Designing a minibinder against a DUF6998 protein

Let's start with a phenylalanine. It sat in a loop between helices of our target, a DUF6998 domain-containing protein from Bacteroidota, and in the starting model, side chains from both binder helices met at its ring. The structures here were all predicted, and every binding verdict was computed from their interfaces rather than measured.

Here was the target, possibly one domain of the full protein: MQDELKELFKITKRLKQAYSRSFPLDGRLVGDIGEALVKRDYAVELYPQNNKEYDAYEIGSNRKIQIKASMKYNFSFPFTHCPDYYIAVHINEDSTLEEIYNGKGEVILNYIQNKKRKGYKETYYTLTVGVLRELNKKVSNKDRIKHTIESNGSNSITG

And here was the starting minibinder, 74 residues long: SNEKLIRSLKFYLVQVRAGLADSQADLARVKRRLRRAGGKDPDLKRMVRALKATISDYRKLIDVIKRMIRALQQ

Predicted starting complex, target first:
């Protein structure tokens, strides 16, 4: 799977730059690739479909997780609910992941609520990588979703 | 557990095939213009080469998407 993803990213980059046609990589596909890569690297299982609040749960603990994956460097946080756990990852062109945040959603929600002003209207919360990395430093190790090596058994995308 | 990714890949594959068909139609049009111009127009020649490269990339992309779907279905 890693070689196929590298090839896919390389071809889509060339097609995006083509003069006659612009054919960008689909944003929904990027998200689904990201979830599959999180399943590879973290001790989690993905919900099969249509869970409004959560994308995955941690194997063993069953802690519920919202996953956000991006090939860019910004992330949105849910406006209407606070996920129990939140994982934000950046997808590198070599199909590796960089962990930006791994911990309780309430840490992020508390940050956002402390920044609210009187009369301020928001429909979405957009968080920079810098903010998320700083919040990630505050997460207790007990509140981190385990990586595949720590669990001794998580499968990759290729199974 | 692979169902979401497989569905997204299949949906993307439909879009990629449509892009291939559009580029093939463009190539046919540009080749006709090149023939009407006597086969020597340097701008039309460059367009033919660029469209052929784009068509090749669409075909490669289709192949890689199919390989990913097959791997995920095992």
């Amino acid at each position: 799977m890693q070689d196929e993803l590298k090839e896919l990213f390389k071809i889509t980059k060339r097609l995006k730059q083509a003069y006659s046609r612009s054919f960008p990589l689909d944003g929904r596909l990027v998200g689904d690739i990201g979830e599959a890569l999180v399943k590879r690297d973290y001790a989690v299982e993905l919900y099969p479909q249509n869970n409004k609040e959560y994308d995955a749960y941690e194997i063993g603990s069953n802690r519920k997780i919202q996953i956000k994956a991006s090939m860019k460097y910004n992330f949105s946080f849910p406006f209407t609910h606070c996920p129990d756990y939140y994982i934000a990852v950046h997808i590198n062109e070599d199909s590796t992941l960089e962990e930006i945040y791994n911990g309780k959603g309430e840490v992020i929600l508390n940050y956002i609520q402390n920044k609210k002003r009187k009369g301020y209207k928001e429909t979405y919360y957009t968080l920079t990588v810098g903010v998320l990395r700083e919040l990630n430093k505050k997460v207790s190790n007990k509140d981190r979703i385990k990586h595949t090596i720590e669990s001794n058994g998580s499968n990759s995308i290729t199974g | 557990s692979n169902e979401k990714l497989i569905r997204s890949l299949k949906f993307y594959l439909v879009q990629v095939r449509a892009g291939l068909a559009d580029s093939q139609a463009d190539l046919a049009r540009v080749k006709r213009r090149l023939r009407r111009a006597g086969g020597k127009d340097p701008d039309l020649k460059r367009m033919v080469r660029a469209l052929k490269a784009t068509i090749s990339d669409y075909r490669k992309l289709i192949d890689v998407i199919k390989r990913m779907i097959r791997a995920l279905q095992q």

That phenylalanine was the target's Phe23. The binder's first helix lay against it and continued past the target's Leu29, Asp32 and Ile33. Its second helix ran along the target's opening helix, where Leu8, Ile11 and Leu15 offered a hydrophobic strip bordered by charges. A script chose the changes, applying each step to the best design so far.

Step 1. Honestly, the F11L mutant looked like a wash for predicted binding, and we kept the starting design. In the binder's first helix, Phe11 had rested against the target's Arg28, whereas the shorter leucine made no lasting contact. An aromatic ring can pair well with arginine, but this pairing apparently contributed little.

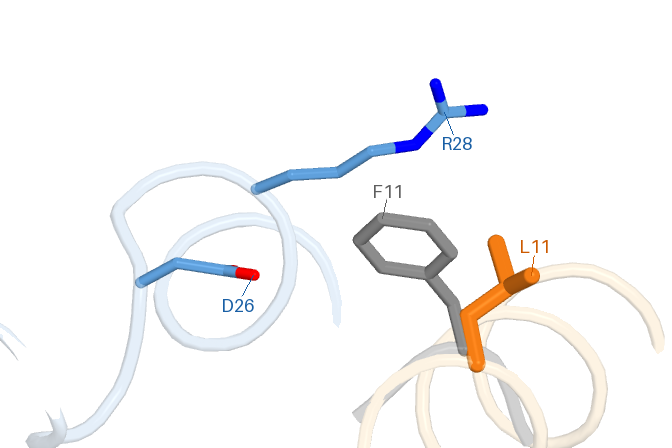
F11L beside the target's Asp26 and Arg28, with the old side chain gray, the new one orange and target residues blue. Each close-up shows one of several predicted models, with close polar atoms joined by dashes; the text follows the consensus of the predictions, so the two can differ.

Step 2. F11R with A71I appeared inconsequential for predicted binding, so neither was kept. The binder's Arg11 still leaned on the target's Arg28, now bringing positive charges together. In the second binder helix, Ala71 had grazed the target's Met1, and isoleucine settled against both Met1 and Glu4. The binder's Ser8 lost touch with the target's Leu29, and its Arg67 lost a salt bridge to Glu4. Gains and losses may have cancelled.

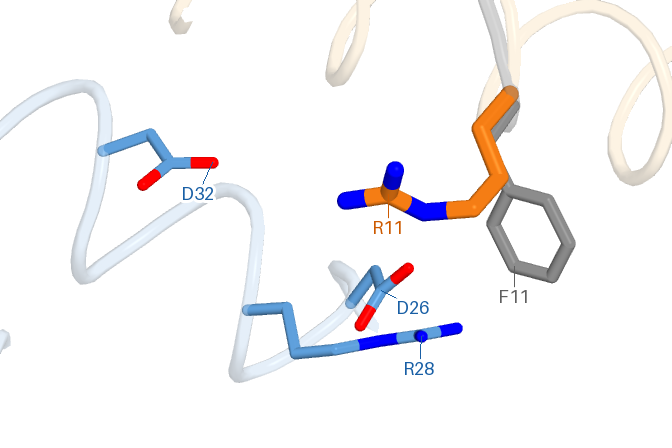
F11R with the target's Asp26, Arg28 and Asp32.

Step 3. In the model, R59K rendered the binder no more or less sticky, and it was set aside. Neither arginine nor lysine at this second-helix position engaged the target, and the positive charge was preserved, so the interface presumably had little to notice.

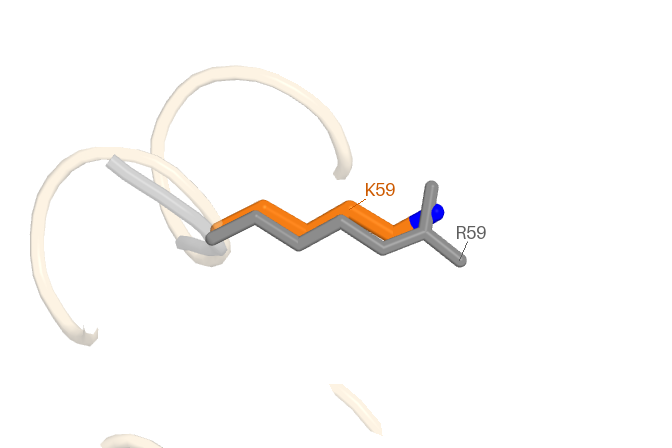
R59K, with no target residue near enough to draw.

Step 4. Looking at K4Y with V64H, the predicted binding verdict was unfavorable, and we dropped both. In the binder's first helix, Lys4 had formed a salt bridge with the target's Glu35 and touched Gln49; tyrosine instead lay against Pro48 and hydrogen-bonded to its backbone. In the second helix, Val64 had nestled among the target's Glu4, Glu7 and Leu8; histidine hydrogen-bonded to Glu4 and touched Glu7, but let go of Leu8. Salt bridges from the binder's Asp26 to the target's Arg21, and from its Arg67 to Glu7, also disappeared. Perhaps the new hydrogen bonds could not repay those losses, though we couldn't assign the blame to either change.

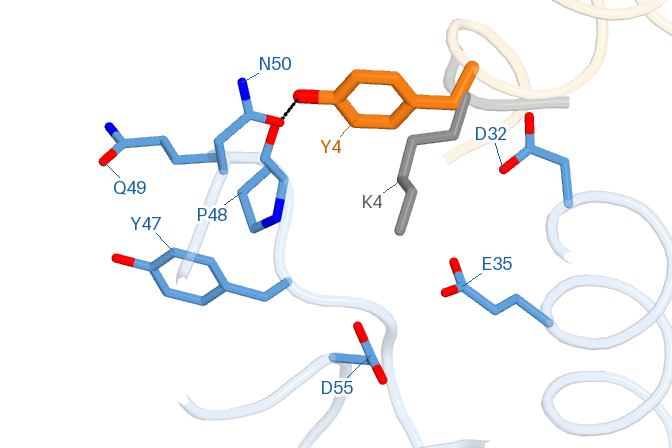
K4Y among target residues including Glu35, Pro48 and Gln49.

Step 5. The V64F and I65D double mutant looked like a large step backward in predicted binding, and was discarded. The binder's Phe64 kept valine's contacts with the target's Glu4 and Leu8 but lost Glu7. Next door, Ile65 had brushed the target's Leu8, while aspartate held on to nothing. The binder's Leu61 also came away from Leu8, amid other shifts along the interface. A bulky ring, a charge near the hydrophobic strip, or both may have unsettled the second helix.

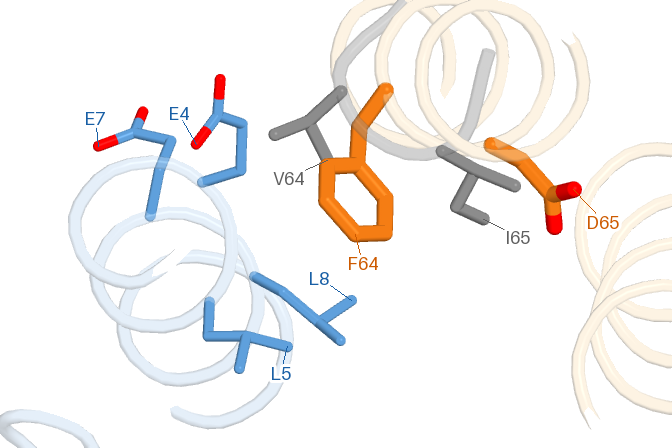
V64F and I65D with the target's Glu4, Leu5, Glu7 and Leu8.

Step 6. N2D appeared to leave predicted binding unchanged, so the starting design stayed. At the tip of the binder's first helix, Asn2 had only skimmed the target's Ile157, and aspartate found no regular partner. The binder's Arg67 again lost its bridge to the target's Glu4, and its Asp22 left Arg21, suggesting that those contacts were expendable.

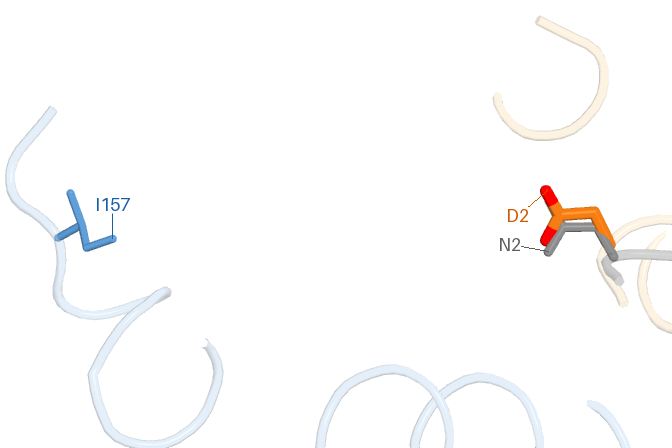
N2D near the target's Ile157.

Step 7. In the model, L5K rendered the binder far less sticky, and we did not keep it. In the first binder helix, Leu5 had sat against the target's Asp32 and Ile33. With lysine, the binder could not be placed reliably, so there were no new contacts to read. You might have expected a lysine to welcome that aspartate, but the position probably needed a hydrophobic side chain against Ile33, and burying a charge is costly.

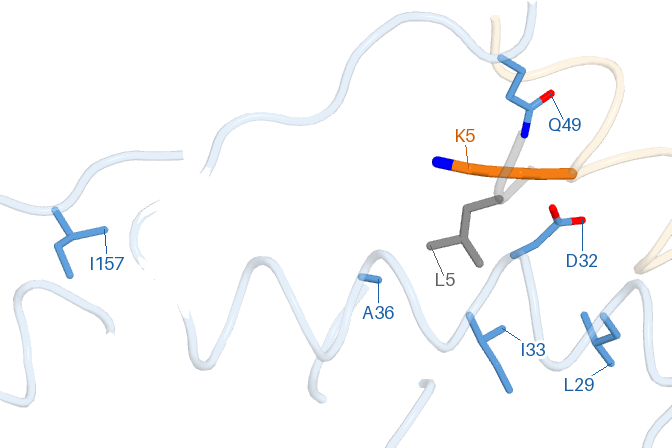
L5K among target residues including Leu29, Asp32, Ile33 and Ala36.

Step 8. For K60L, the predicted verdict was neutral, and lysine stayed. In the binder's second helix, Lys60 had stood near the target's equally positive Arg14. Leucine removed that pairing but made only glancing contact with the target's Ile11 and Arg14. Any repulsion was probably mild, as it can be when water surrounds flexible side chains.

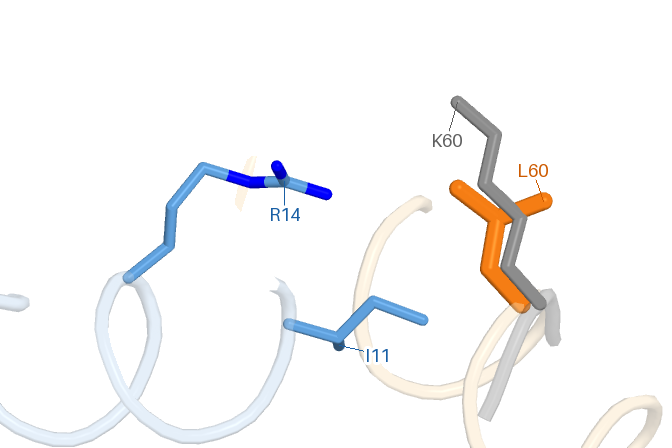
K60L beside the target's Ile11 and Arg14.

Step 9. Honestly, the Y12F mutant looked like an improvement in predicted binding, and it became the best design so far. In the binder's first helix, Tyr12 had lain among the target's Phe23, Leu25, Asp26 and Leu29. Phenylalanine kept the hydrophobic partners, left Asp26 and reached Thr12. The only chemical difference was a hydroxyl, so a reasonable inference was that this largely greasy pocket preferred a bare ring. The binder's Ala53 and Thr54 also gained contact with the target's Tyr19, and its Tyr58 replaced Asp22 against Arg21, so a subtle reseating may have helped.

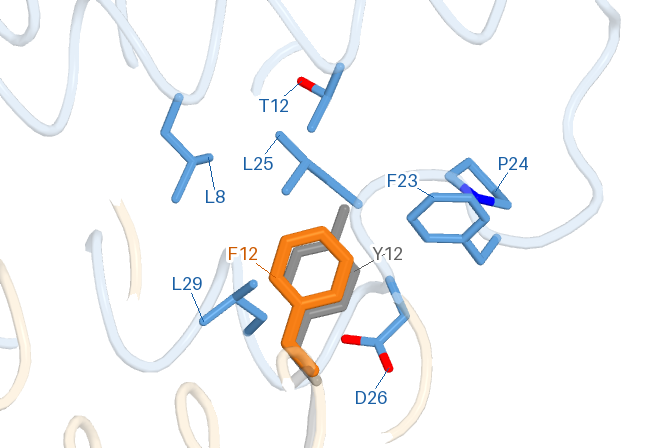
Y12F among target residues including Thr12, Phe23, Leu25, Asp26 and Leu29.

Step 10. D57E with I65V appeared inconsequential for predicted binding, and we stayed with the Y12F design. In the second binder helix, Asp57 had touched the target's Ile11 and Leu15 while forming a salt bridge with Arg14. The longer glutamate kept the bridge and Leu15, trading Ile11 for Tyr19. The binder's Val65 brushed the target's Leu8 just as isoleucine had. Both changes preserved their chemistry, which may explain the tie, even though some newly gained contacts faded, including the binder's Phe12 with the target's Thr12.

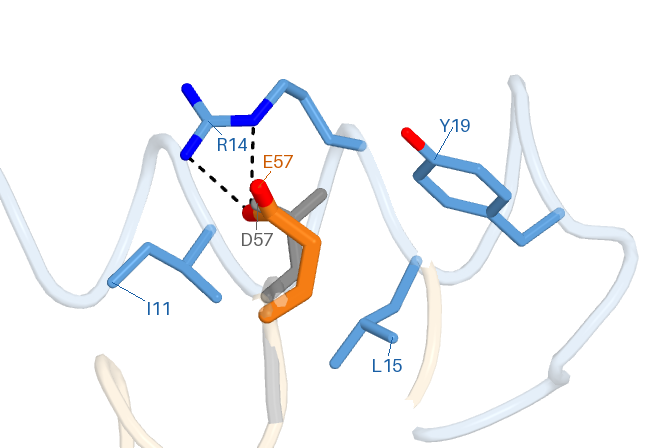
D57E with the target's Ile11, Arg14, Leu15 and Tyr19.

Step 11. Together, S8N and M68A rendered the binder much less sticky in the model, so both were dropped. In the binder's first helix, Ser8 had fitted against the target's Leu29 and Asp32 and hydrogen-bonded to the latter; asparagine kept only the hydrogen bond. In the second helix, Met68 had stretched across the target's Met1, Glu4 and Leu5, while alanine reached only Glu4. A new salt bridge from the binder's Lys4 to the target's Asp32 did not rescue things. Lost packing was the likely cost, at either position or both.

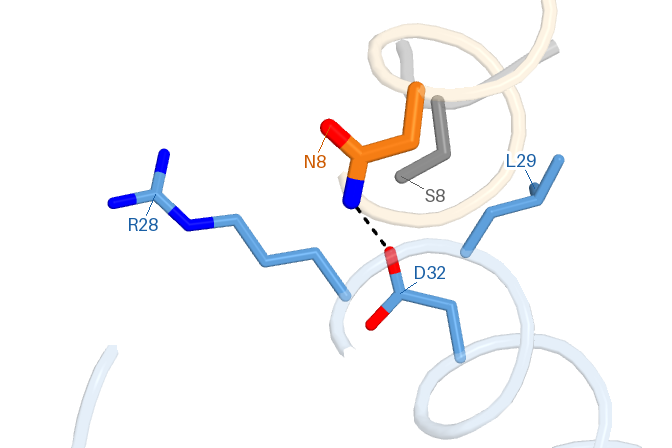
S8N with the target's Arg28, Leu29 and Asp32.

Step 12. Looking at S8L with R67A, the predicted verdict was strongly unfavorable, and neither was carried forward. The model found no trustworthy placement for this binder, so we could reason only from the old contacts. Leucine was bulkier than the binder's Ser8 and could not hydrogen-bond to the target's Asp32. Alanine could not replace the salt bridges from the binder's Arg67 to the target's Glu4 and Glu7. Crowding at position 8 would fit the asparagine result too, but neither step tested that position alone.

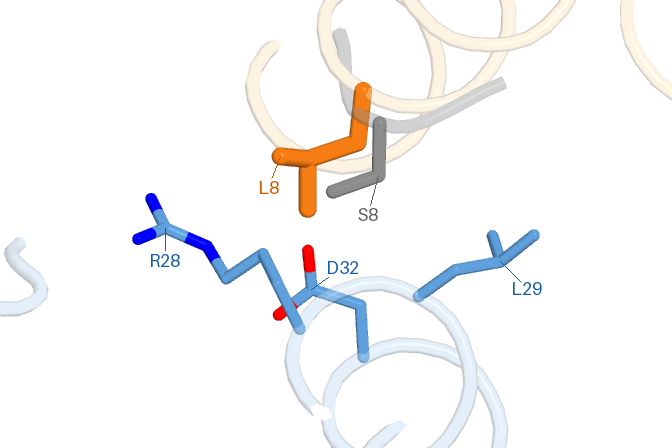
S8L, laid onto the earlier design's pose, with the target's Arg28, Leu29 and Asp32.

Step 13. The V14A mutant looked like a wash in the prediction, and we left it behind. Although Val14 belonged to the binder's first helix, it had no persistent contact with the target, and neither did alanine. Trimming it presumably cost the interface nothing.

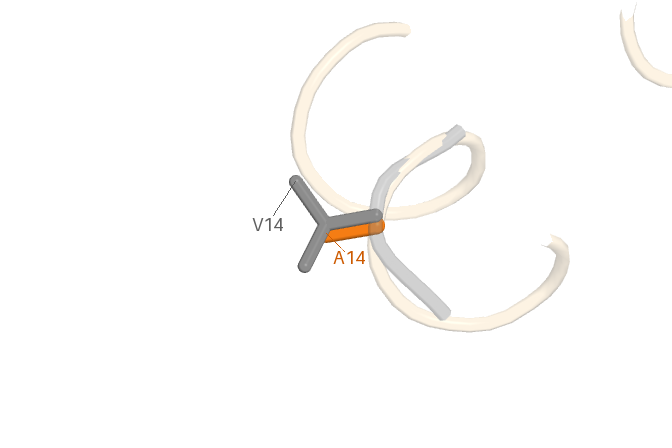
V14A, with no target residue within drawing range.

Step 14. A50G appeared to make no real difference to predicted binding, so alanine stayed. In the binder's second helix, Ala50 had just grazed the target's Tyr19, and glycine did the same. Glycine tends to loosen helices, but no such penalty showed here.

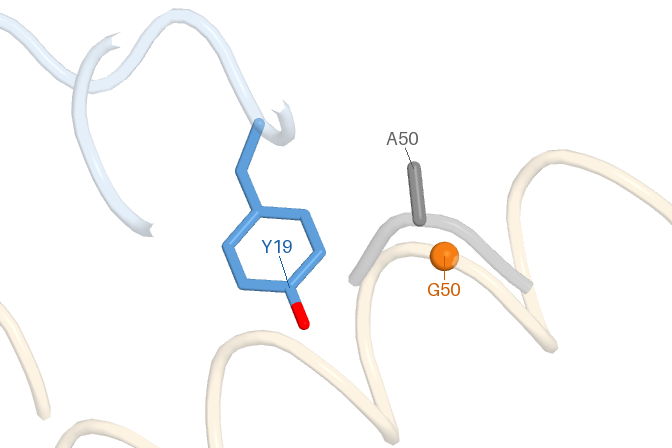
A50G beside the target's Tyr19.

Step 15. In the model, K4Q with A50T left the binder about as sticky as before, and the Y12F design remained the best design so far. Glutamine gave up the salt bridge between the binder's Lys4 and the target's Glu35, and only skimmed Asp32. The binder's Thr50 touched the target's Tyr19 as lightly as alanine had. That bridge therefore seemed dispensable, making its loss alone an unlikely explanation for step 4.

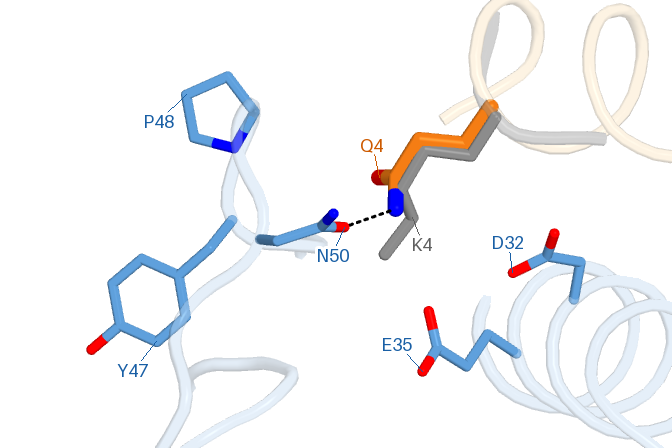
K4Q among target residues including Asp32, Glu35 and Pro48.

Step 16. Looking at M47Q with T54D, the predicted binding verdict was favorable, and both changes, in the binder's second helix, joined Y12F. Met47 had not engaged the target, but glutamine lay against the target's Tyr19 and hydrogen-bonded to it. Thr54 had rested on that tyrosine; aspartate touched the target's Ala18 and hydrogen-bonded to the Tyr19 backbone. The binder's Leu51 replaced Ala53 against Tyr19, its Asp26 gained a hydrogen bond to the target's Ser20, and its Phe12 regained contact with the target's Asp26. Polar partners probably suited this loop, though we couldn't divide the credit between the changes.

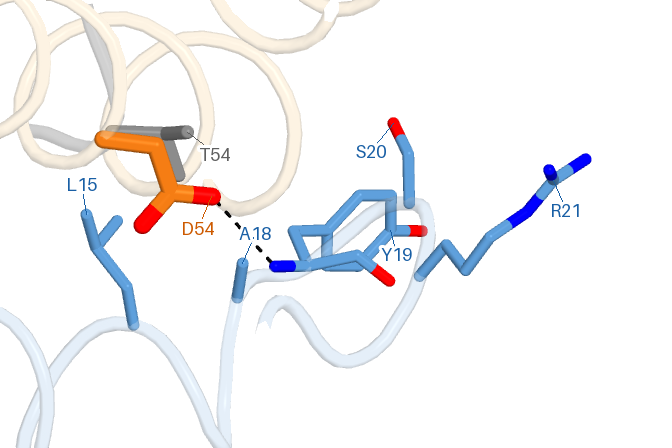
T54D with the target's Leu15, Ala18, Tyr19, Ser20 and Arg21.

The best design overall carried Y12F, M47Q and T54D. It was predicted to bind better than the start, with a confidently modelled interface.

Here was its sequence: SNEKLIRSLKFFLVQVRAGLADSQADLARVKRRLRRAGGKDPDLKRQVRALKADISDYRKLIDVIKRMIRALQQ

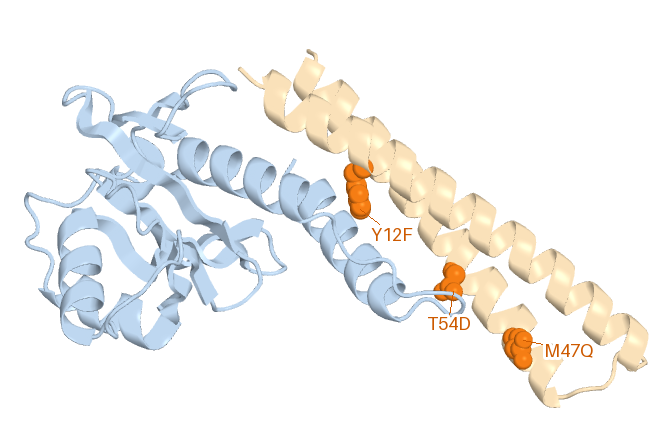
The whole final complex, with the target pale blue, the binder pale orange and the side chains that differ from the start as orange spheres.

So what did this target want? The predictions favored a hydrophobic center: the binder's Leu5 against the target's Ile33, and phenylalanine rather than tyrosine at binder position 12, beside the target's Phe23, Leu25 and Leu29. Those preferences rested on single changes. The binder's Leu9, Val16, Tyr58 and Leu61 added packing but were never varied.

From paired changes, the predictions more tentatively favored a small hydrogen-bonding serine at binder position 8, facing the target's Asp32, with compact Val64 and long, hydrophobic Met68 along the target's opening helix. At the rim, they favored the binder's Gln47 and Asp54 together at the target's Tyr19 loop, and accepted either acid at binder position 57 opposite Arg14. Binder positions 2, 11, 14, 50, 59 and 60 tolerated what was tried. What the predictions warned against was lysine at binder position 5 and, less certainly, extra bulk at 8 or 64, an acid at 65, and cutting 67 or 68 back to alanine.